# Side-chain substitutions in a nanobody modelled against a Jatrophihabitans HEAT repeat-containing protein

The surface covered by the nanobody comprised a stretch of helix and the adjoining loop, where leucine and isoleucine side chains lay among glutamines and acidic residues. It belonged to a HEAT repeat-containing protein from Jatrophihabitans, of which the sequence below may represent one domain. Every structure and binding outcome described here was computed, and none was measured.

Target sequence: MSLTLPVSATSELVRFLLDRLDEDDDELRHLARDETRGAAPKERERGLRSADRLRAEIIAKRHVIGDLQQLLILRDLPSEKTVRDAATQALRALAAPYAEHRQYRTEWRAPKRR

Starting nanobody (VHH) sequence: EVQLVESGGGLVQAGGSLGLSCSASGLTFSSDIMGWYRQAPGKQREFVARILSFGLPSYADTVKGRFTISRDNAKNTVYLQMNSLKPEDTAVYYCSSVDNSERRYWGQGTLVTVSS

Predicted structure:
Amino acid sequence: MSLTLPVSATSELVRFLLDRLDEDDDELRHLARDETRGAAPKERERGLRSADRLRAEIIAKRHVIGDLQQLLILRDLPSEKTVRDAATQALRALAAPYAEHRQYRTEWRAPKRR
Amino acid sequence: EVQLVESGGGLVQAGGSLGLSCSASGLTFSSDIMGWYRQAPGKQREFVARILSFGLPSYADTVKGRFTISRDNAKNTVYLQMNSLKPEDTAVYYCSSVDNSERRYWGQGTLVTVSS
Repeated sequence: MSLTLPVSATSELVRFLLDRLDEDDDELRHLARDETRGAAPKERERGLRSADRLRAEIIAKRHVIGDLQQLLILRDLPSEKTVRDAATQALRALAAPYAEHRQYRTEWRAPKRR
Repeated sequence: EVQLVESGGGLVQAGGSLGLSCSASGLTFSSDIMGWYRQAPGKQREFVARILSFGLPSYADTVKGRFTISRDNAKNTVYLQMNSLKPEDTAVYYCSSVDNSERRYWGQGTLVTVSS
């Protein structure tokens, strides 16, 4: 099983991830508001704080994906192939939670050992 | 419109030092890869150094240990400190940026001449 992806498949993986994070962020905002509607003030504040923390995690994941994207385009040094391969594996790991999504592609799964 | 403006080029004796800077406008500097390339007369443009948006630098083997790239995101400026200069470092030095869409931009260049 190959440890690398074609360039076009890697670009599609990044786009897939960003799309999924946008959907998660939107769903989280709506769900958090629905869950806190009508709740007592303390429960409402706790629910909003939990949603804010989860949104901050999505923002952090976007930053990580952006950094990995920068590594994917490095082409000036021979050693940068290893750097690109490592970034691809990290992107595969980030995509694993979405493996049941209709647009998920099986070549994005981490290679099986052996 | 993206603009990259290099400065700091000039004439320096071998063994000397020179600092280049590149001011950027019209781009989201803090998210771009910034870099320096150089072109000597009759030669192809070659990679010198780059620095990722989060501060990780890389260098061509020919300049490692002598050159240092740095960036100041608050000033939208990237720097190249060149020490222990050699005549073979003589070139036009170009600032470069690459955004997340892989679009690359170039400055006009600044001439560095290292005399023996």

Residues were numbered sequentially along each chain, without an antibody numbering scheme. In the starting model, binder Ser31 (CDR1) and Ser53 (CDR2) hydrogen-bonded to target Gln70, and binder Phe54 rested on target Asp67. Target Ile73 met binder Ile33, Val98 and Glu102. Binder Arg50 lay against target Leu74 and formed salt bridges with Asp76 and Glu80. From the binder framework, Tyr37 hydrogen-bonded to target Asp76, while Phe47 covered Asp76 and Leu77.

Each candidate was made from, and compared with, the best design up to that point, termed the parent. All substitutions were in the binder.

## 1. Positions 53, 54 and 58

With glutamine in place of Ser53, tyrosine in place of Phe54 and histidine in place of Ser58, all in CDR2, predicted recognition of the target deteriorated. No reliable pose emerged. The substitutions enlarged side chains that had bonded to target Gln70, rested on Asp67 and grazed Leu77, respectively, so crowding was a possible but unconfirmed cause.

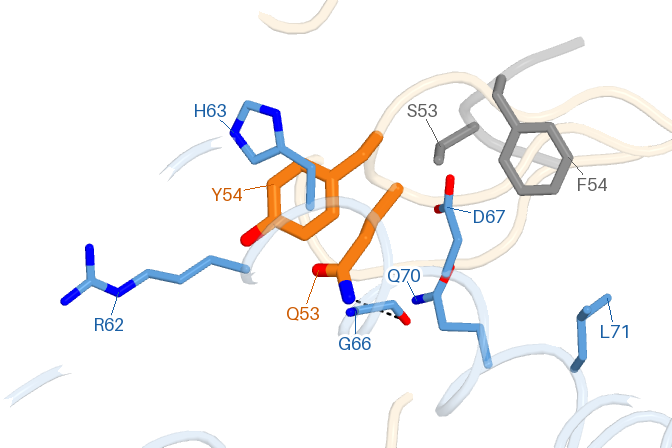
Glutamine in place of Ser53 and tyrosine in place of Phe54 are shown near target Asp67, Gln70 and Leu71, with old side chains gray, new ones orange and target residues blue, as in all close-ups. Dashes in these pictures mark polar contacts in a single prediction; only those that persist from model to model count as bonds in the text.

## 2. Positions 33, 50 and 100

Given threonine in place of Ile33, methionine in place of Arg50 and histidine in place of Asn100, predicted binding dropped sharply. The candidate could not be placed with confidence. Methionine lacked the charge that had paired with target Asp76 and Glu80, and threonine offered Ile73 less nonpolar surface. Either may have contributed, as may the change at Asn100, which had only brushed the target.

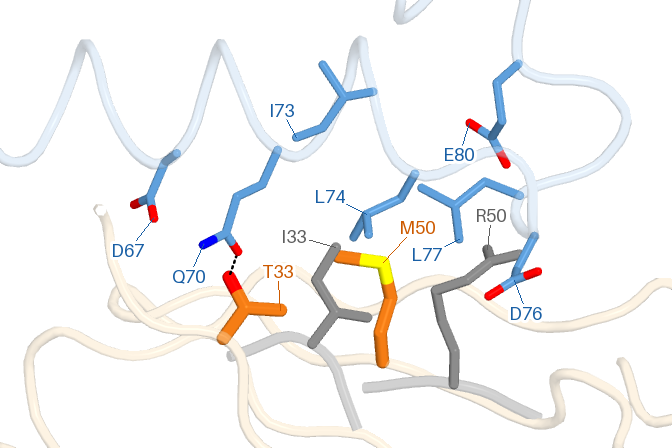
Methionine in place of Arg50 and threonine in place of Ile33 are shown with target Gln70, Ile73, Leu74, Asp76 and Glu80.

## 3. Positions 52, 54 and 99

After valine in place of Leu52, leucine in place of Phe54 and histidine in place of Asp99, predicted affinity stood far below that of the parent. The binding geometry was left uncertain. Of the original residues, only Phe54 had made substantial contact, with target Asp67, so the parent's contacts did little to explain so large a loss.

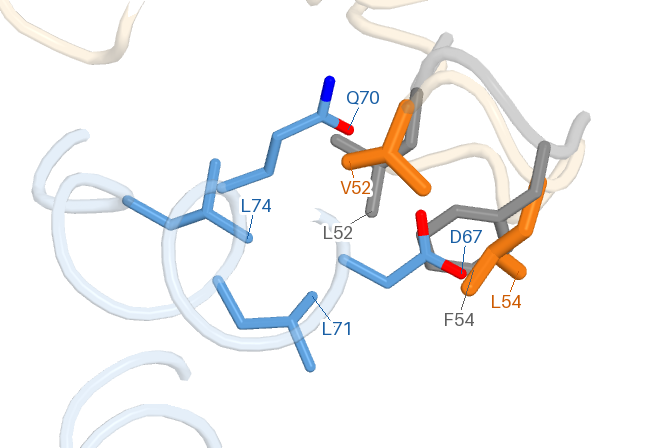
Valine in place of Leu52 and leucine in place of Phe54 are shown with target Asp67, Gln70, Leu71 and Leu74.

## 4. Positions 33, 50 and 52

Threonine in place of Ile33, lysine in place of Arg50 and asparagine in place of Leu52 greatly reduced modelled binding. No dependable pose was obtained. Lysine kept the positive charge but lacked arginine's broad guanidinium group, which suits neighbouring carboxylates such as target Asp76 and Glu80. The other substitutions put polar groups near target Ile73 and Leu74, and the effects could not be separated.

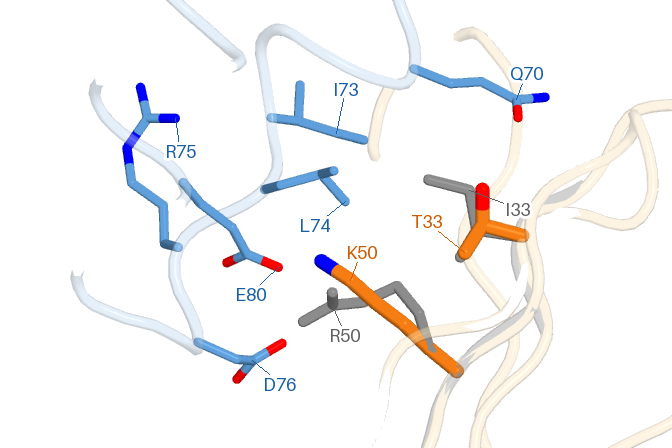
Lysine in place of Arg50 and threonine in place of Ile33 are shown laid onto the parent's pose, with target Gln70, Ile73, Leu74, Asp76 and Glu80.

## 5. Position 50

With tyrosine in place of Arg50 alone, affinity was expected to decrease. The ring lay against target Leu74 and Leu77, but the salt bridges to Asp76 and Glu80 were gone, and Asp76 also lost its hydrogen bond to binder Tyr37 and its contact with Phe47. Added packing by binder Ile33 and Leu52, and a hydrogen bond from Ser58 to target Glu80, apparently could not replace arginine's pairing with the acidic patch.

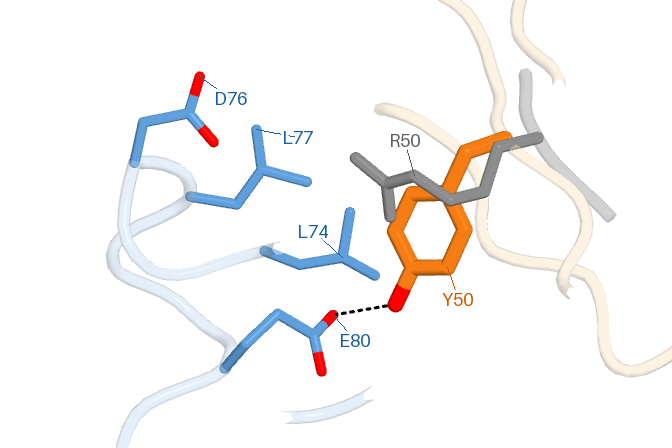
Tyrosine in place of Arg50 is shown with target Leu74, Asp76, Leu77 and Glu80.

## 6. Positions 31, 53 and 59

The candidate with tyrosine in place of Ser31, leucine in place of Ser53 and serine in place of Tyr59 came out behind the parent in predicted affinity. Backbone hydrogen bonds from positions 31 and 53 to target Gln70 survived, and binder Leu52 settled against that residue. Leucine, however, could not reproduce the side-chain bond of Ser53, a plausible cost. Position 59 still only grazed target Leu77.

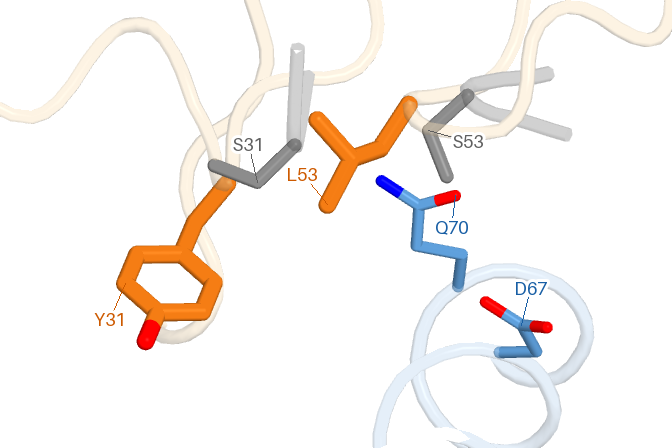
Leucine in place of Ser53 and tyrosine in place of Ser31 are shown with target Asp67 and Gln70.

## 7. Positions 33, 50 and 59

When the binder carried methionine in place of Ile33, leucine in place of Arg50 and glutamine in place of Tyr59, predicted recognition deteriorated. The pose shifted: Met33 met target Gln70 and Leu74, Leu50 met Leu71 and Val83, and Gln59 had no lasting contact. Binder Tyr37 exchanged its hydrogen bond to target Asp76 for one to Glu80, and Phe47 left Asp76 and Leu77. Loss of the arginine salt bridges may have allowed this slippage.

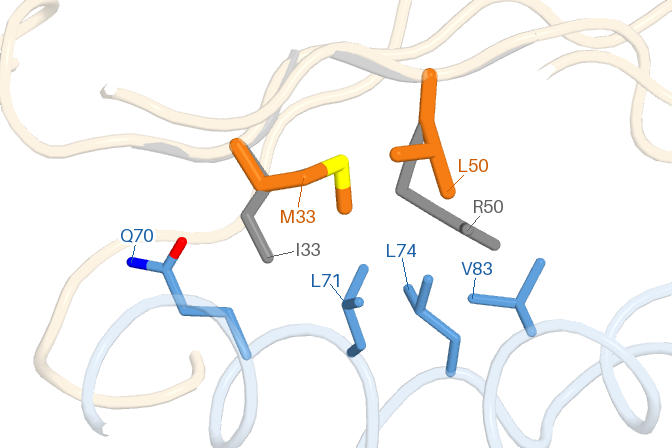
Leucine in place of Arg50 and methionine in place of Ile33 are shown with target Gln70, Leu71, Leu74 and Val83, the old binder being laid onto the new pose.

## 8. Position 98

Given leucine in place of Val98, predicted binding rose. This CDR3 position lay against target Ile73 both before and after. Leucine reaches farther than valine while remaining aliphatic, and so probably fitted the isoleucine more closely. The candidate became the parent, carrying Leu98 forward.

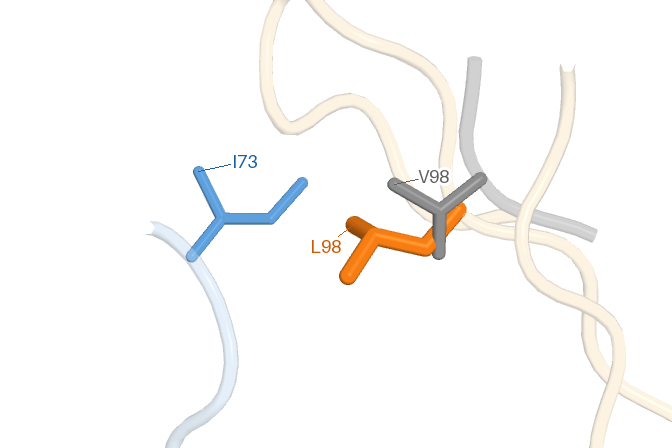
Leucine in place of Val98 is shown with target Ile73.

## 9. Positions 31, 32 and 57

After lysine in place of Ser31, glutamine in place of Asp32 and isoleucine in place of Pro57, predicted affinity stood above that of the parent. The substituted residues behaved much as before: Lys31 kept the backbone bond to target Gln70, Gln32 skimmed it, and Ile57 made no persistent contact.

The gains lay elsewhere. Binder Leu52 packed against target Gln70, Phe54 reached Leu71, and Asn100 hydrogen-bonded to the backbone of Gly66. The loops may have settled differently, or a more positive CDR1 may have suited the acidic site, but no single substitution could be credited. All three were carried forward in the new parent.

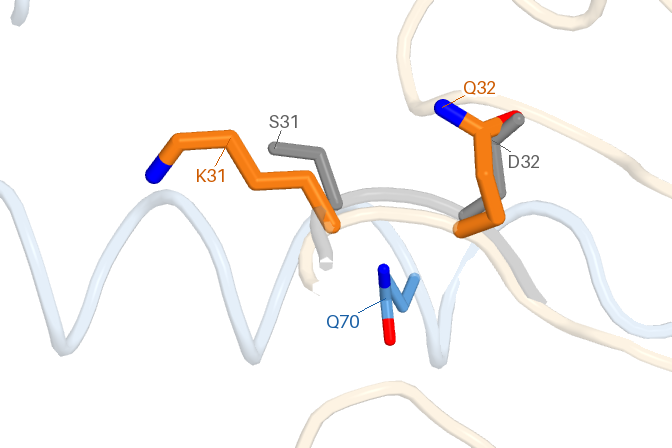
Lysine in place of Ser31 and glutamine in place of Asp32 are shown with target Gln70.

## 10. Positions 31, 50 and 52

Glutamine in place of Lys31, tyrosine in place of Arg50 and methionine in place of Leu52 markedly reduced modelled binding. Gln31 retained the backbone bond to target Gln70, while Met52 traded Leu74 for Leu71. As in candidate 5, Tyr50 gave up the salt bridges, and target Asp76 lost framework contacts, which probably explained part of the decline. A new salt bridge between binder Glu102 and target Arg75 did not compensate.

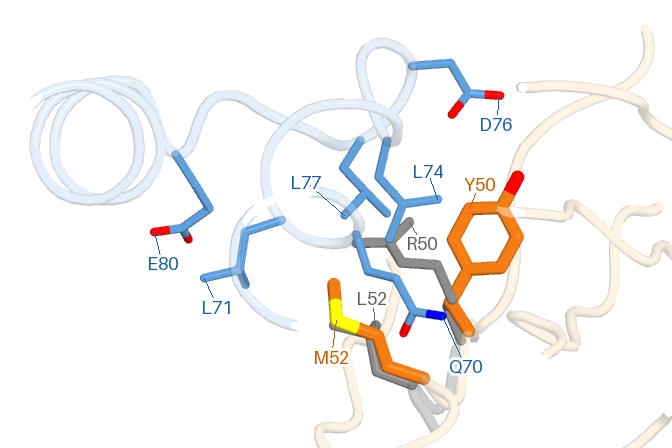
Tyrosine in place of Arg50 and methionine in place of Leu52 are shown with target Gln70, Leu71, Leu74, Asp76, Leu77 and Glu80.

## 11. Position 102

With alanine in place of Glu102, affinity was expected to stay about level. Alanine touched target Ile73 just as glutamate had, suggesting that this CDR3 contact did not need the carboxylate. The parent was retained, with Glu102.

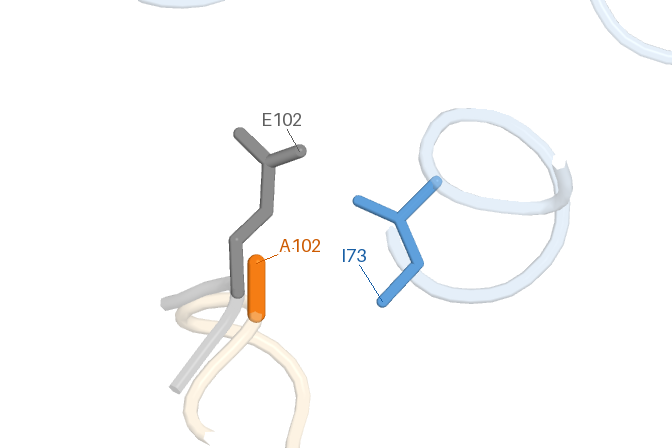
Alanine in place of Glu102 is shown with target Ile73.

## 12. Positions 52, 54 and 58

The candidate with phenylalanine in place of Leu52, leucine in place of Phe54 and glycine in place of Ser58 came out far behind the parent in predicted affinity. Phe52 added target Leu71 to its contacts, whereas Leu54 lost Leu71 and Gly58 no longer brushed Glu80. These modest changes did not account for the size of the loss, although glycine may have loosened CDR2.

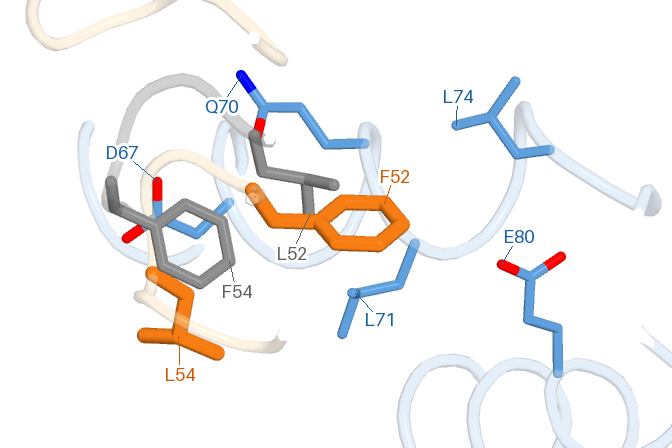
Phenylalanine in place of Leu52 and leucine in place of Phe54 are shown with target Asp67, Gln70, Leu71 and Leu74.

## 13. Position 99

When the binder carried isoleucine in place of Asp99, predicted recognition deteriorated severely. The aspartate had scarcely touched target Ile73, and the isoleucine only grazed Gln70, yet the pose moved. Binder Ile33 left target Ile73 for Asp67 and Leu71, and Tyr37 lost its hold on Asp76. Asp99 may therefore have acted indirectly by supporting the shape of CDR3, a reading also compatible with candidate 3.

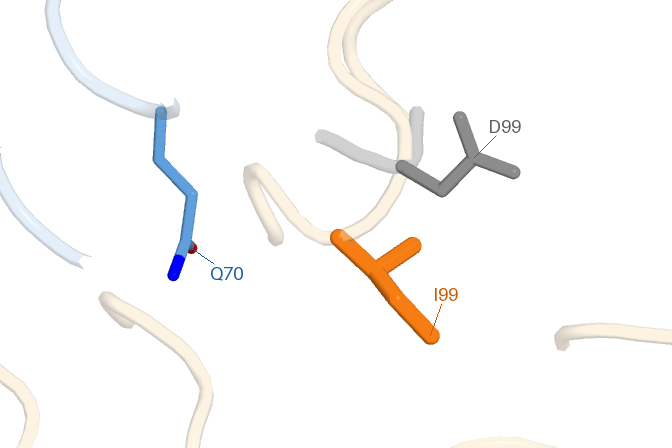
Isoleucine in place of Asp99 is shown with target Gln70.

## 14. Positions 53, 54 and 98

Given alanine in place of Ser53, tyrosine in place of Phe54 and phenylalanine in place of Leu98, predicted binding dropped. Ala53 kept only the backbone bond to target Gln70, and Phe98 stayed on Ile73. Tyr54 left target Leu71, contacting His63 and Gly66 and forming a backbone bond to Asp67. Binder Leu52 moved off target Leu74, and Asn100 lost its bonds to Gly66 and Gln70. The weakened network around Gln70 may have outweighed the new contacts.

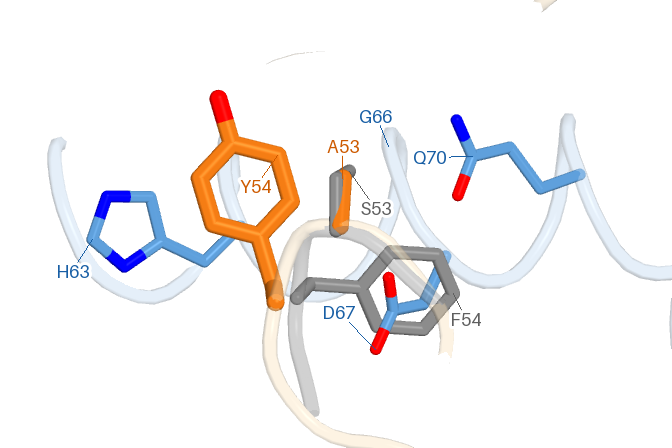
Tyrosine in place of Phe54 and alanine in place of Ser53 are shown with target His63, Gly66, Asp67 and Gln70, the old binder being laid onto the new pose.

## 15. Positions 33, 59 and 98

After threonine in place of Ile33, phenylalanine in place of Tyr59 and glutamine in place of Leu98, predicted affinity stood below that of the parent. Thr33 hydrogen-bonded to target Gln70 but left Ile73, while binder Lys31 and Asn100 lost their bonds to Gln70. Gln98 remained against Ile73, and Phe59 stayed peripheral. A more polar covering probably suited Ile73 less well.

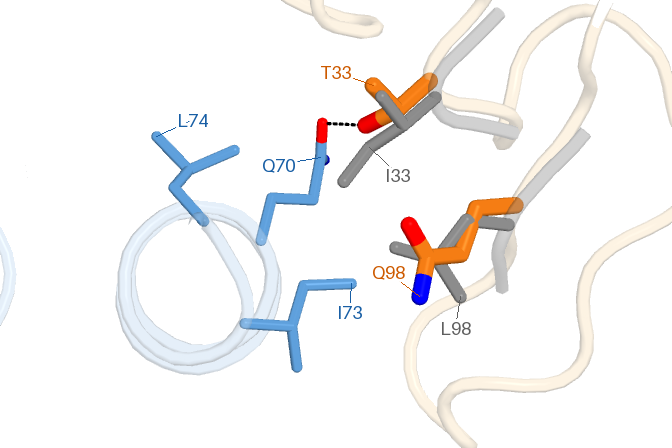
Threonine in place of Ile33 and glutamine in place of Leu98 are shown with target Gln70, Ile73 and Leu74.

## 16. Positions 32, 59 and 98

Arginine in place of Gln32, arginine in place of Tyr59 and lysine in place of Leu98 reduced modelled binding. Both arginines remained marginal to the interface. Lys98 packed against target Ile73 and bonded to its backbone, but brought a like charge close to Arg75. Salt bridges formed from binder Glu102 to target Arg75 and from binder Arg104 to target Asp76. These may have been outweighed by the repulsion and by Asn100 losing its bonds to target Gly66, Gln69 and Gln70.

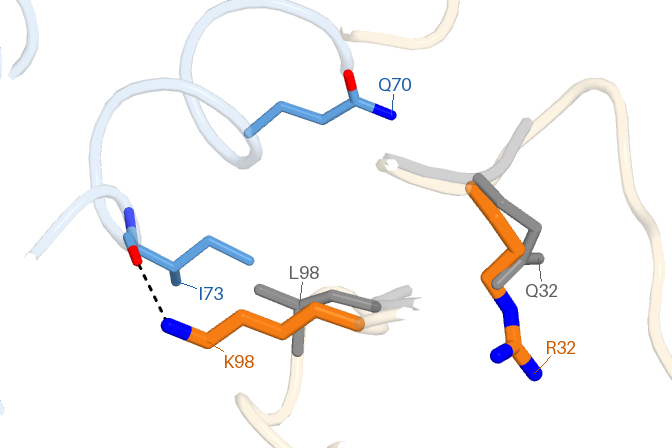
Lysine in place of Leu98 and arginine in place of Gln32 are shown with target Gln70 and Ile73.

## 17. Position 54

With isoleucine in place of Phe54, affinity was expected to decrease. Isoleucine stayed on target Asp67 but no longer reached Leu71. Leucine and tyrosine had also missed Leu71 in candidates 12 and 14, suggesting that phenylalanine was particularly suited to spanning both residues.

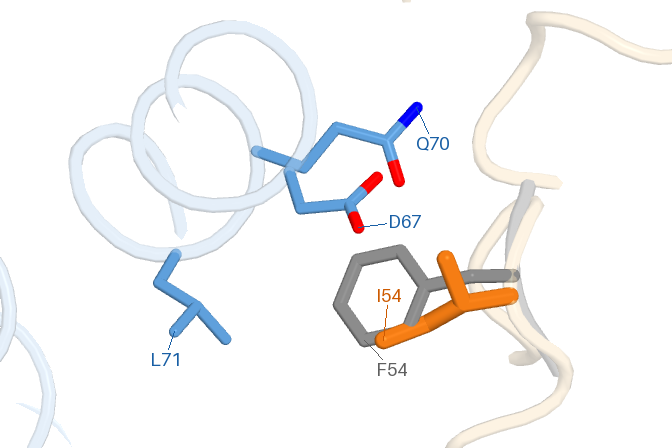
Isoleucine in place of Phe54 is shown with target Asp67, Gln70 and Leu71.

## 18. Position 52

The candidate with glutamate in place of Leu52 came out far behind the parent in predicted affinity. Its pose could not be assigned reliably. Leucine had nestled against target Gln70 and Leu74, where a carboxylate would probably be costly to bury, especially within an already acidic site.

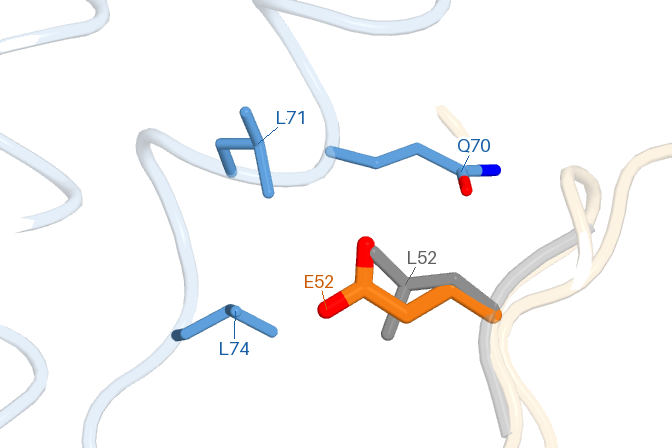
Glutamate in place of Leu52 is shown laid onto the parent's pose, with target Gln70, Leu71 and Leu74.

## Final design and preferences of the target

Candidate 9 was the best design overall, differing from the start by Lys31, Gln32, Ile57 and Leu98. Its predicted binding was far better than that of the starting nanobody, although the interface was modelled with only moderate confidence.

Final sequence: EVQLVESGGGLVQAGGSLGLSCSASGLTFSKQIMGWYRQAPGKQREFVARILSFGLISYADTVKGRFTISRDNAKNTVYLQMNSLKPEDTAVYYCSSLDNSERRYWGQGTLVTVSS

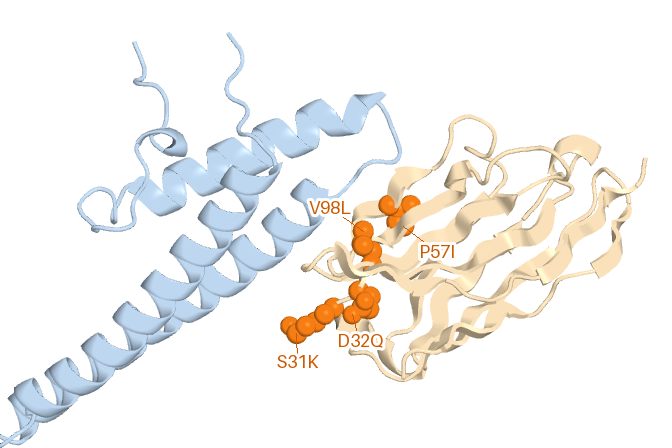
The final complex is shown with the target pale blue, the binder pale orange and the side chains that differ from the start as orange spheres.

At the target's acidic patch, Asp76 and Glu80, the predictions favored arginine at binder position 50, with framework Tyr37 and Phe47 alongside Asp76. On the nonpolar surface, they favored binder Ile33 and Leu98 against target Ile73, Leu52 against Leu74, and Phe54 across Asp67 and Leu71. Around target Gln70, they favored hydrogen bonds from the backbone at position 31 and from small polar side chains, Ser53 and Asn100. The evidence for positions 31, 33, 53 and 100 came only from combined substitutions. Position 102 tolerated alanine.

The predictions disfavored replacing binder Arg50, placing an acid at position 52, and exchanging Phe54 or Asp99 for isoleucine, even though Asp99 hardly met the target. Less certainly, they disfavored polar residues facing target Ile73 and a positive charge at binder position 98, near target Arg75.